# Side-chain swaps in a nanobody directed at a DUF1573 protein

The starting design was a nanobody (VHH) of 120 residues, set against a loop-rich face of a DUF1573 domain-containing protein from Bacteroidota.

Starting nanobody: QVQLQESGGGLVQAGGSLRLSCAASGRTDGIILMAWFRQTPGKEREFVAAISLRSGKTLYADSVKGRLTISRGNAKNTVSLQMNVLKPDDTAVYYCAAYDRRGNNVTRYWGQGTQVTVSS

Target, possibly one domain of the protein: MTPNSPISTGEGDAPVTPVGPTTNMTFDEMTFDFGTVNDGEKVRHAYKFKNTGNEPLIISNATGSCGCTVPQWPQDPIAPGATGEIMVEFDSKNKPGRQTKTVTITANTNPVTTRLTITGEVAGGAAVQ

Co-folded model of the target and the binder:
């Protein structure tokens, strides 16, 4: 029996679309190019955002595309009109060449995921003339 | 599955004070944030204040900073809004909200609202 939930089919705990309160997390930039770093250097970048909606912004998770890419995000809600940042650290150890890594943020936004990108060149490793 | 009961609204003279309360009941184990919104006729509900039930951190709209204070109440899942130096512009229906988090899913519940009227 499925009363009036147009997307909910009883298929477990998957999020229903559209869901609850939504706001907007607006970033200044969503891609950071760190240029060139030496193998073993750690790259840190703060992705600044503003809550441009009318609800408290609640970030429930942020996950890097690899263990080498570690996000830190605000644990407390962000008020409407207020700002915050996602700090991302990329560890270039043993990763020579062109690198592109992502962080996926889950929040009460539409869509519920937002993707940030850190990219650049890691020098070193192979001996080259 | 969450019910919210507001109390404390009423009529008050400009410059006066009023304390609103909200208690959550039902399935409350996932509530992470409780908030107050307000609404005047012809406008959308606007955020007033919130408090994290995990950390105790408070959030305020710029328009109420310094005059309104949100705090936890004595009972579990109860919050209060202390409203000082009230102005006619503070007249609105005040709604309690609770934000329930299950994994990555956030659901907001509303109370019925309580009228606050500030007379000159």
């Amino acid at each position: 029996m499925t009363p009036n939930s147009p997307i909910s089919t009883g298929e477990g705990d998957a999020p229903v679309t559209p869901v609850g309160p939504t706001t907007n997390m607006t970033f200044d930039e969503m891609t950071f190019d760190f240029g060139t770093v030496n193998d073993g250097e750690k790259v840190r970048h703060a992705y600044k955002f503003k809550n441009t909606g009318n609800e408290p912004l609640i970030i429930s998770n942020a996950t890097g595309s690899c263990g080498c890419t570690v996000p830190q995000w605000p644990q407390d809600p962000i008020a409407p009109g207020a700002t915050g940042e996602i700090m991302v650290e990329f560890d270039s150890k043993n990763k020579p060449g062109r690198q592109t890594k992502t962080v996926t943020i889950t929040a009460n936004t539409n869509p519920v995921t937002t993707r940030l990108t850190i990219t650049g060149e890691v020098a070193g490793g192979a001996a080259v003339q | 599955q969450v019910q919210l009961q507001e109390s404390g609204g009423g009529l008050v003279q400009a410059g006066g004070s009023l304390r609103l309360s909200c208690a959550a009941s039902g399935r409350t184990d996932g509530i992470i944030l409780m908030a107050w919104f307000r609404q005047t006729p012809g406008k959308e509900r606007e955020f007033v204040a919130a408090i994290s039930l995990r950390s105790g951190k408070t959030l305020y709209a710029d328009s109420v900073k310094g005059r309104l204070t949100i705090s936890r109440g004595n009972a579990k899942n109860t919050v209060s809004l202390q409203m000082n130096v009230l102005k006619p512009d503070d007249t609105a229906v005040y709604y309690c909200a609770a934000y329930d988090r299950r994994g990555n899913n956030v659901t907001r519940y509303w109370g019925q609202g309580t009228q606050v009227t500030v007379s000159s």

Numbering runs sequentially along each chain rather than by an antibody scheme. All structures were computed, as was every verdict on whether a swap strengthened, weakened or maintained binding.

In CDR1, I32 and L33 rested on a nonpolar patch formed by the target's P56, I58 and P77, while CDR2 met target D76, P77 and A79. Framework residues F37 and F47 lay against target E55, P56 and P80. CDR3 reached from target P21 to S60 and T106, with Y99 and R108 engaging the acidic E55. This design served as the first lead.

## 1. N104G

Binding was predicted to be essentially unchanged by N104G. This CDR3 asparagine had rested on target T106. In a shifted pose, glycine made a backbone hydrogen bond to target S60, while binder R101 lost its own bond to that residue. Gain and loss may have cancelled, and the starting design remained the current lead.

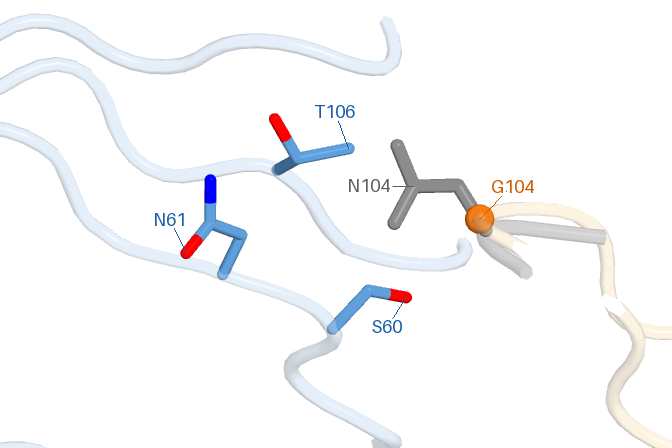
N104G near target S60, N61 and T106, with the old side chain gray, the new one orange and target residues blue. Each close-up shows one of several predicted models, with close polar atoms joined by dashes; a bond that most other predictions lack is treated as absent in the text.

## 2. Y99W+V106T

The CDR3 mutant Y99W+V106T was expected to bind about as well as the current lead, and was set aside. Tryptophan still covered target P56 and I58 but lost tyrosine's contact with P21 and hydrogen bond to E55. The more polar threonine only grazed target I58, which binder L33 now reached, perhaps in compensation.

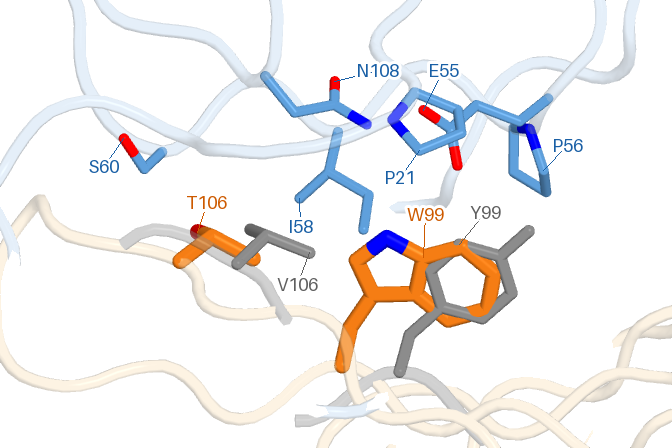
Y99W+V106T beside target P21, E55, P56, I58 and S60.

## 3. Y99F+N104S

No appreciable change in binding was predicted for Y99F+N104S, so the lead stood. Phenylalanine retained the packing against target P21, P56 and I58 without the hydroxyl that had bonded to E55. Serine traded target T106 for a backbone hydrogen bond to S60. The ring at 99 seemed to matter more than its hydroxyl.

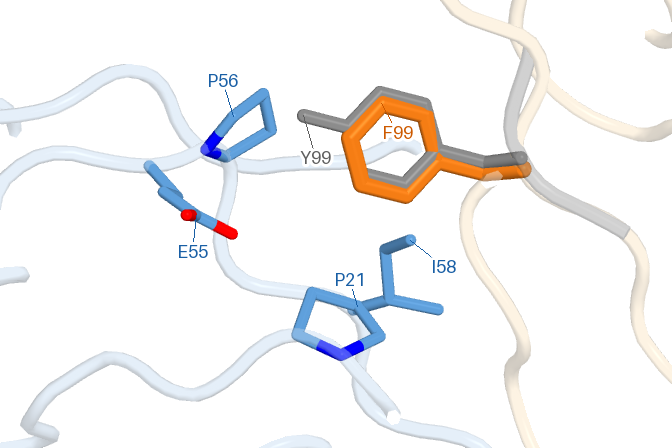
Y99F among target P21, E55, P56 and I58.

## 4. Y99E+G103L

Y99E+G103L was expected to be a far weaker binder and was dropped. The complex could not be modelled reliably, leaving no new contacts to interpret. A carboxylate would plausibly be unwelcome beside target E55 and the nonpolar patch, but replacing the flexible glycine near target S60 could also have disturbed CDR3.

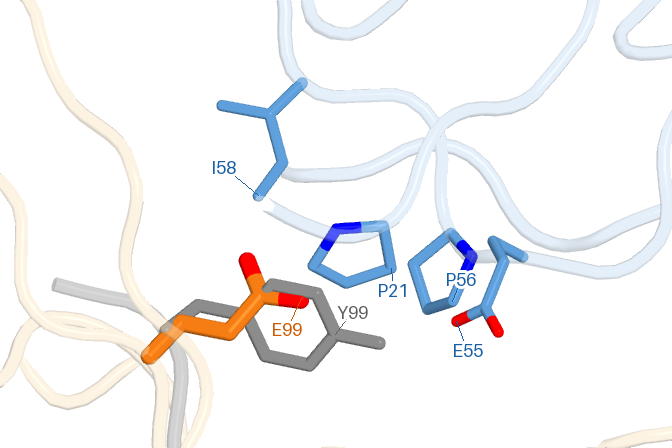
Y99E with target P21, E55, P56 and I58.

## 5. N105L+R108K

N105L+R108K, both in CDR3, was predicted to improve binding and became the current lead. Lysine preserved arginine's salt bridge to target E55 and lay against that residue instead of P21. Neither asparagine nor leucine at 105 held a stable contact, and binder Y99 slipped off target P21 and P56. These contacts did not explain the gain.

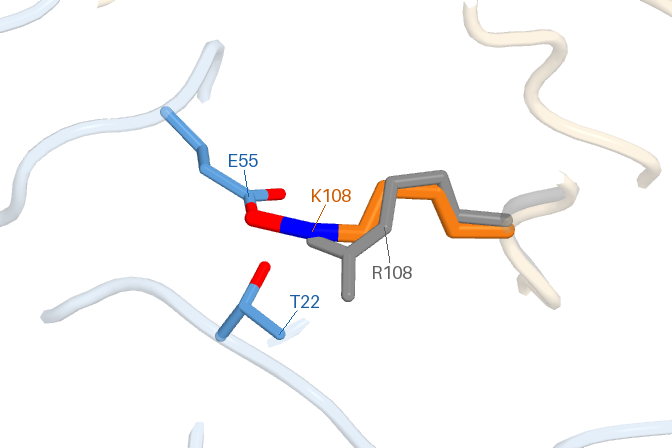
R108K near target T22 and E55, with the old binder laid onto the new pose.

## 6. R101L

The single CDR3 swap R101L was expected to give a stronger binder, and it was carried forward. Arginine had leaned on target S60 and hydrogen-bonded to its backbone, whereas leucine only brushed it. As the pose adjusted, binder V106 gained packing against target N108. The benefit may therefore have come from how the loop settled.

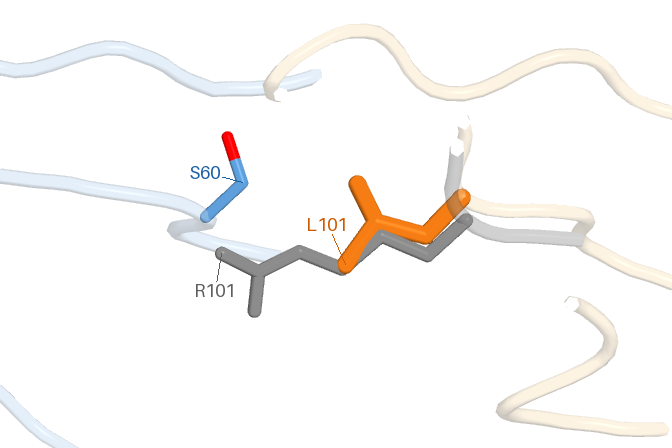
R101L next to target S60.

## 7. S52D+L101F

S52D+L101F was predicted to impair binding severely and was discarded. In CDR2, aspartate placed a negative charge near target D76, and binder S55 lost its hydrogen bond there. Phenylalanine moved onto target I58, from which binder I32 and L33 withdrew. Charge repulsion, aromatic crowding or both could have been responsible.

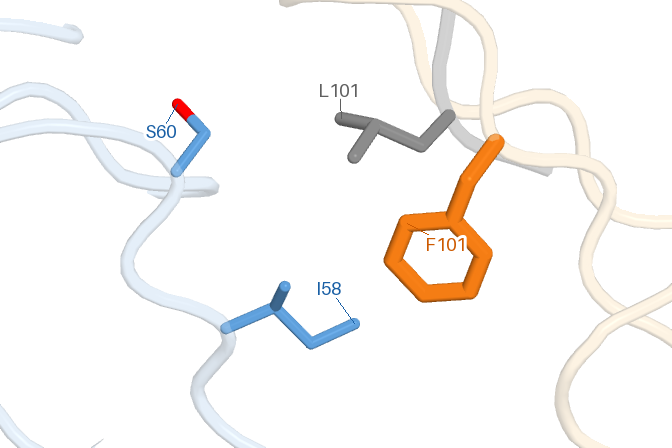
L101F beside target I58 and S60.

## 8. L105N+K108I

A weaker binder was expected from L105N+K108I, which left the lead in place. In the current lead, L105 had come to rest on target V112; the restored asparagine merely skimmed target V16. Isoleucine gave up the salt bridge to target E55 and, along with binder W110, settled on P21. The two losses could not be separated here.

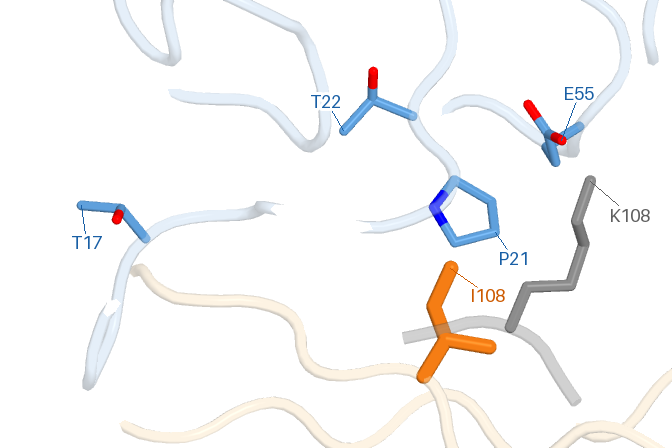
K108I with target T17, P21, T22 and E55.

## 9. L59N+V106E

Predicted binding was greatly impaired by L59N+V106E, and neither swap was kept. The CDR2 leucine had spanned target P56, P77 and A79; asparagine retained A79 and hydrogen-bonded to the P77 backbone. Glutamate abandoned valine's seat on target I58 and N108, and binder N104 lost its hold on target S60 and N61. New polar bonds apparently could not repay the lost packing.

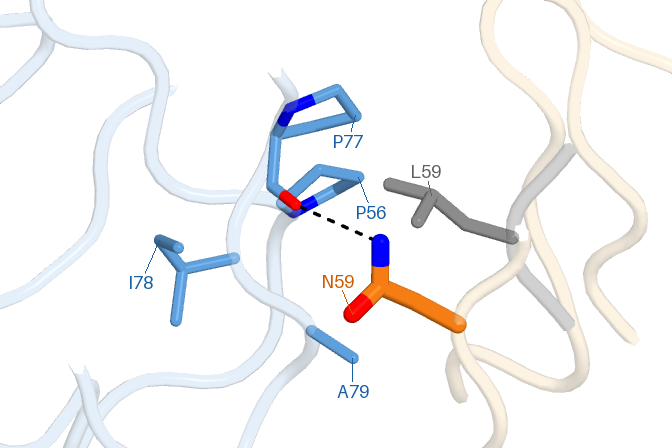
L59N against target P56, P77, I78 and A79.

## 10. S52N+S55A

The CDR2 mutant S52N+S55A was expected to be a weaker binder than the current lead and was not retained. Alanine lacked the hydroxyl that had bonded to target D76, and asparagine lost serine's faint contact with target P77. Binder K57 formed a salt bridge to D76, seemingly without making up the difference.

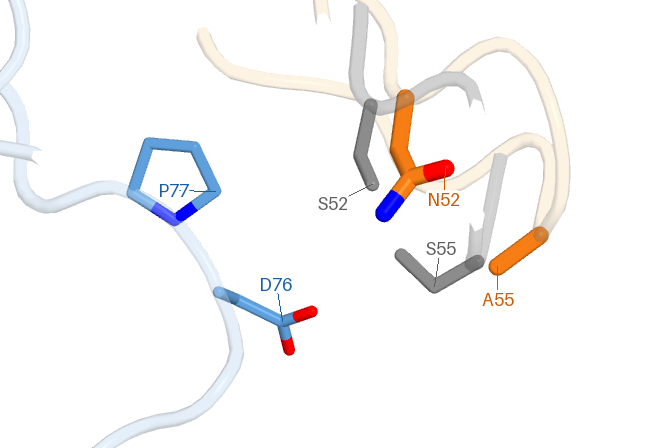
S52N+S55A near target D76 and P77.

## 11. Y99R+N104E

Y99R+N104E was predicted to impair binding sharply, so the lead was unchanged. Arginine formed a salt bridge with target E55 and lay along I58 and N108. Glutamate kept target T106 but lost N61 and the backbone bond to S60. Either swap could have been costly, although both mutants with a charge at 99 fared much worse than their leads, unlike those with a ring.

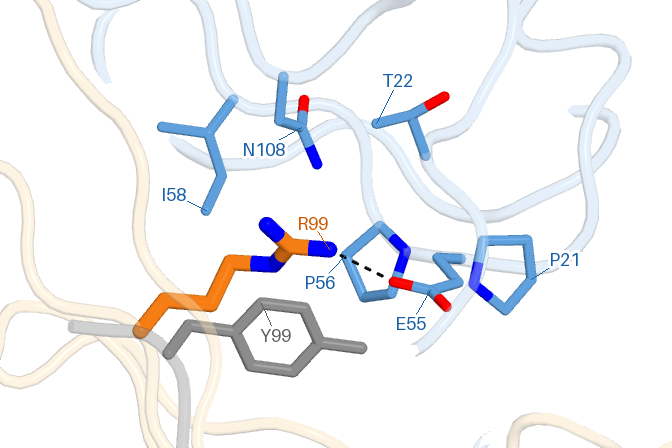
Y99R among target P21, E55, P56, I58 and N108.

## 12. L33F+N104G

A much weaker binder was expected from L33F+N104G, and it too was set aside. The CDR1 phenylalanine retained target I58 and P77 but lost P56, as did binder L59. Glycine kept the backbone bond to target S60 while giving up N61 and T106. Since N104G alone had been neutral, suspicion fell on the bulky ring, though that comparison involved an earlier lead.

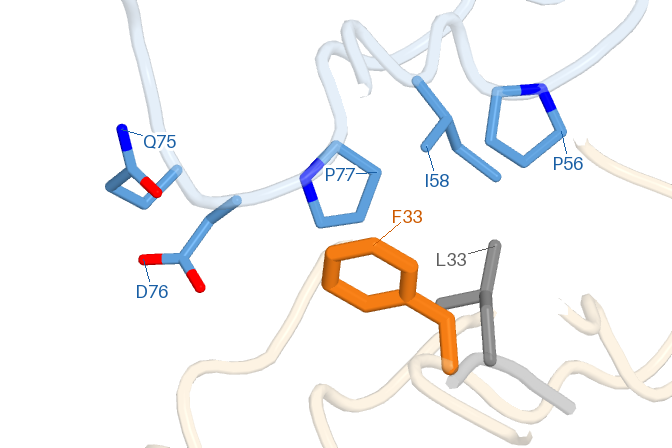
L33F with target P56, I58, D76 and P77.

## 13. S52R

On its own, S52R was predicted to impair binding and was not adopted. Arginine nevertheless made a salt bridge to target D76, bonded to the Q75 backbone and lay on P77. The pose shifted, and binder S55 lost its bond to D76. Every mutant with a larger residue at 52 had lost ground, which suggested limited room there regardless of charge.

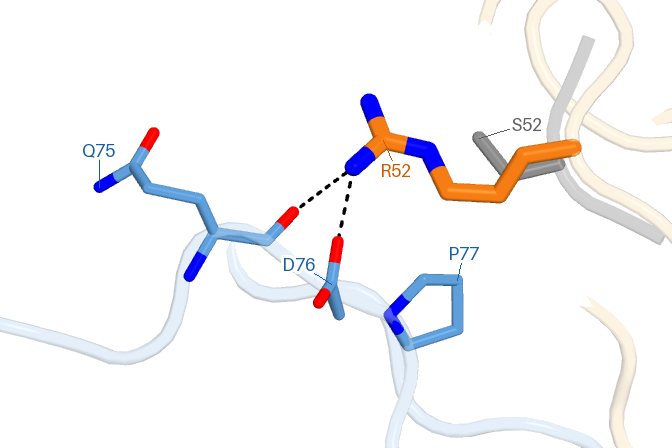
S52R beside target Q75, D76 and P77.

## 14. K108L

K108L was predicted to leave binding about where it was, and the lead stood. Leucine surrendered the salt bridge to target E55, while it and binder W110 came to rest on P21. The charge thus appeared replaceable. This pointed to L105N as the likelier liability in mutant 8, although isoleucine and leucine need not behave alike.

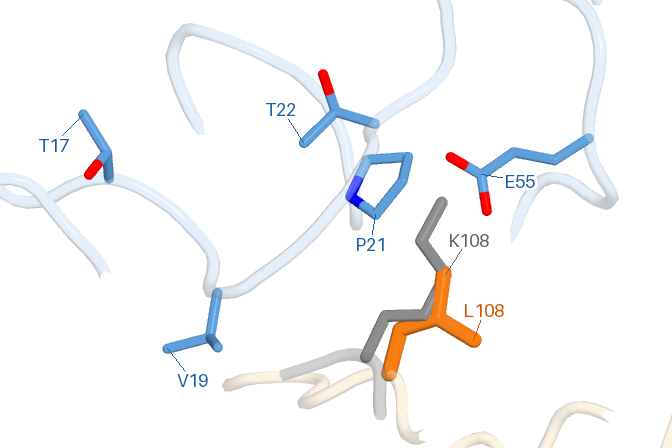
K108L with target V19, P21, T22 and E55.

## 15. T107S+K108S

The CDR3 mutant T107S+K108S was expected to be a stronger binder and became the current lead. Threonine had only grazed target V19, but S107 packed against it and hydrogen-bonded to its backbone. S108 exchanged the E55 salt bridge for a backbone-to-backbone bond with V19. Smaller side chains may have let the main chains approach. Elsewhere, binder E44 bonded to target N54, K57 paired with D76, and Y99 regained P56 as L59 left it.

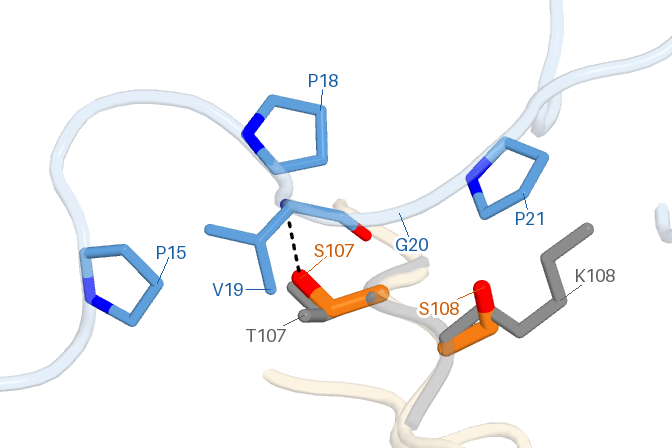
T107S+K108S near target P18, V19, G20 and P21, with the old binder laid onto the new pose.

## What the target wants from a binder

The best design overall was mutant 15, which differed from the start by R101L+N105L+T107S+R108S. Its interface was modelled with confidence, and it was expected to be a far stronger binder than the starting nanobody.

Final nanobody: QVQLQESGGGLVQAGGSLRLSCAASGRTDGIILMAWFRQTPGKEREFVAAISLRSGKTLYADSVKGRLTISRGNAKNTVSLQMNVLKPDDTAVYYCAAYDLRGNLVSSYWGQGTQVTVSS

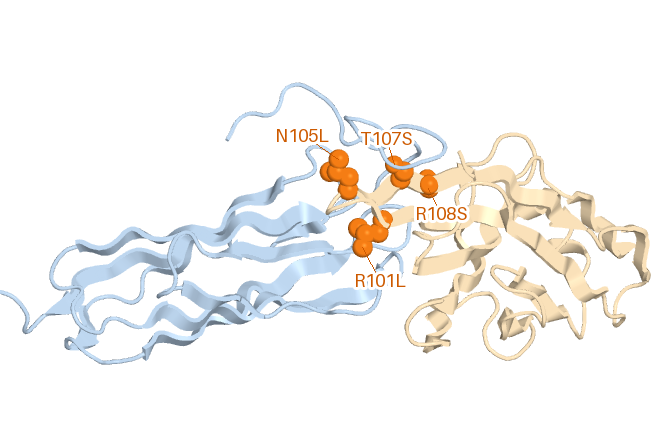
The whole final complex, with the target pale blue, the binder pale orange and side chains that differ from the start as orange spheres.

The predictions favored nonpolar cover for the target's P56, I58 and P77, supplied by binder I32, L33, F47, L59 and V106, with an aromatic ring at 99. Target E55 was accommodated by binder F37, Y99 and W110 without a salt bridge, while target D76 paired with binder K57. In CDR3, they favored leucine over arginine at 101, probably leucine at 105, and serines at 107 and 108 that allowed hydrogen bonds to the backbone of target V19.

The predictions argued against enlarging binder S52, even to gain a salt bridge. More tentatively, because these swaps came in pairs, they disfavored charge at 99, 104 or 106, a polar residue at 59, removal of the S55 hydroxyl, and bulkier residues at 33, 103 or in place of L101. Overall, they favored close nonpolar packing and backbone pairing over added charge.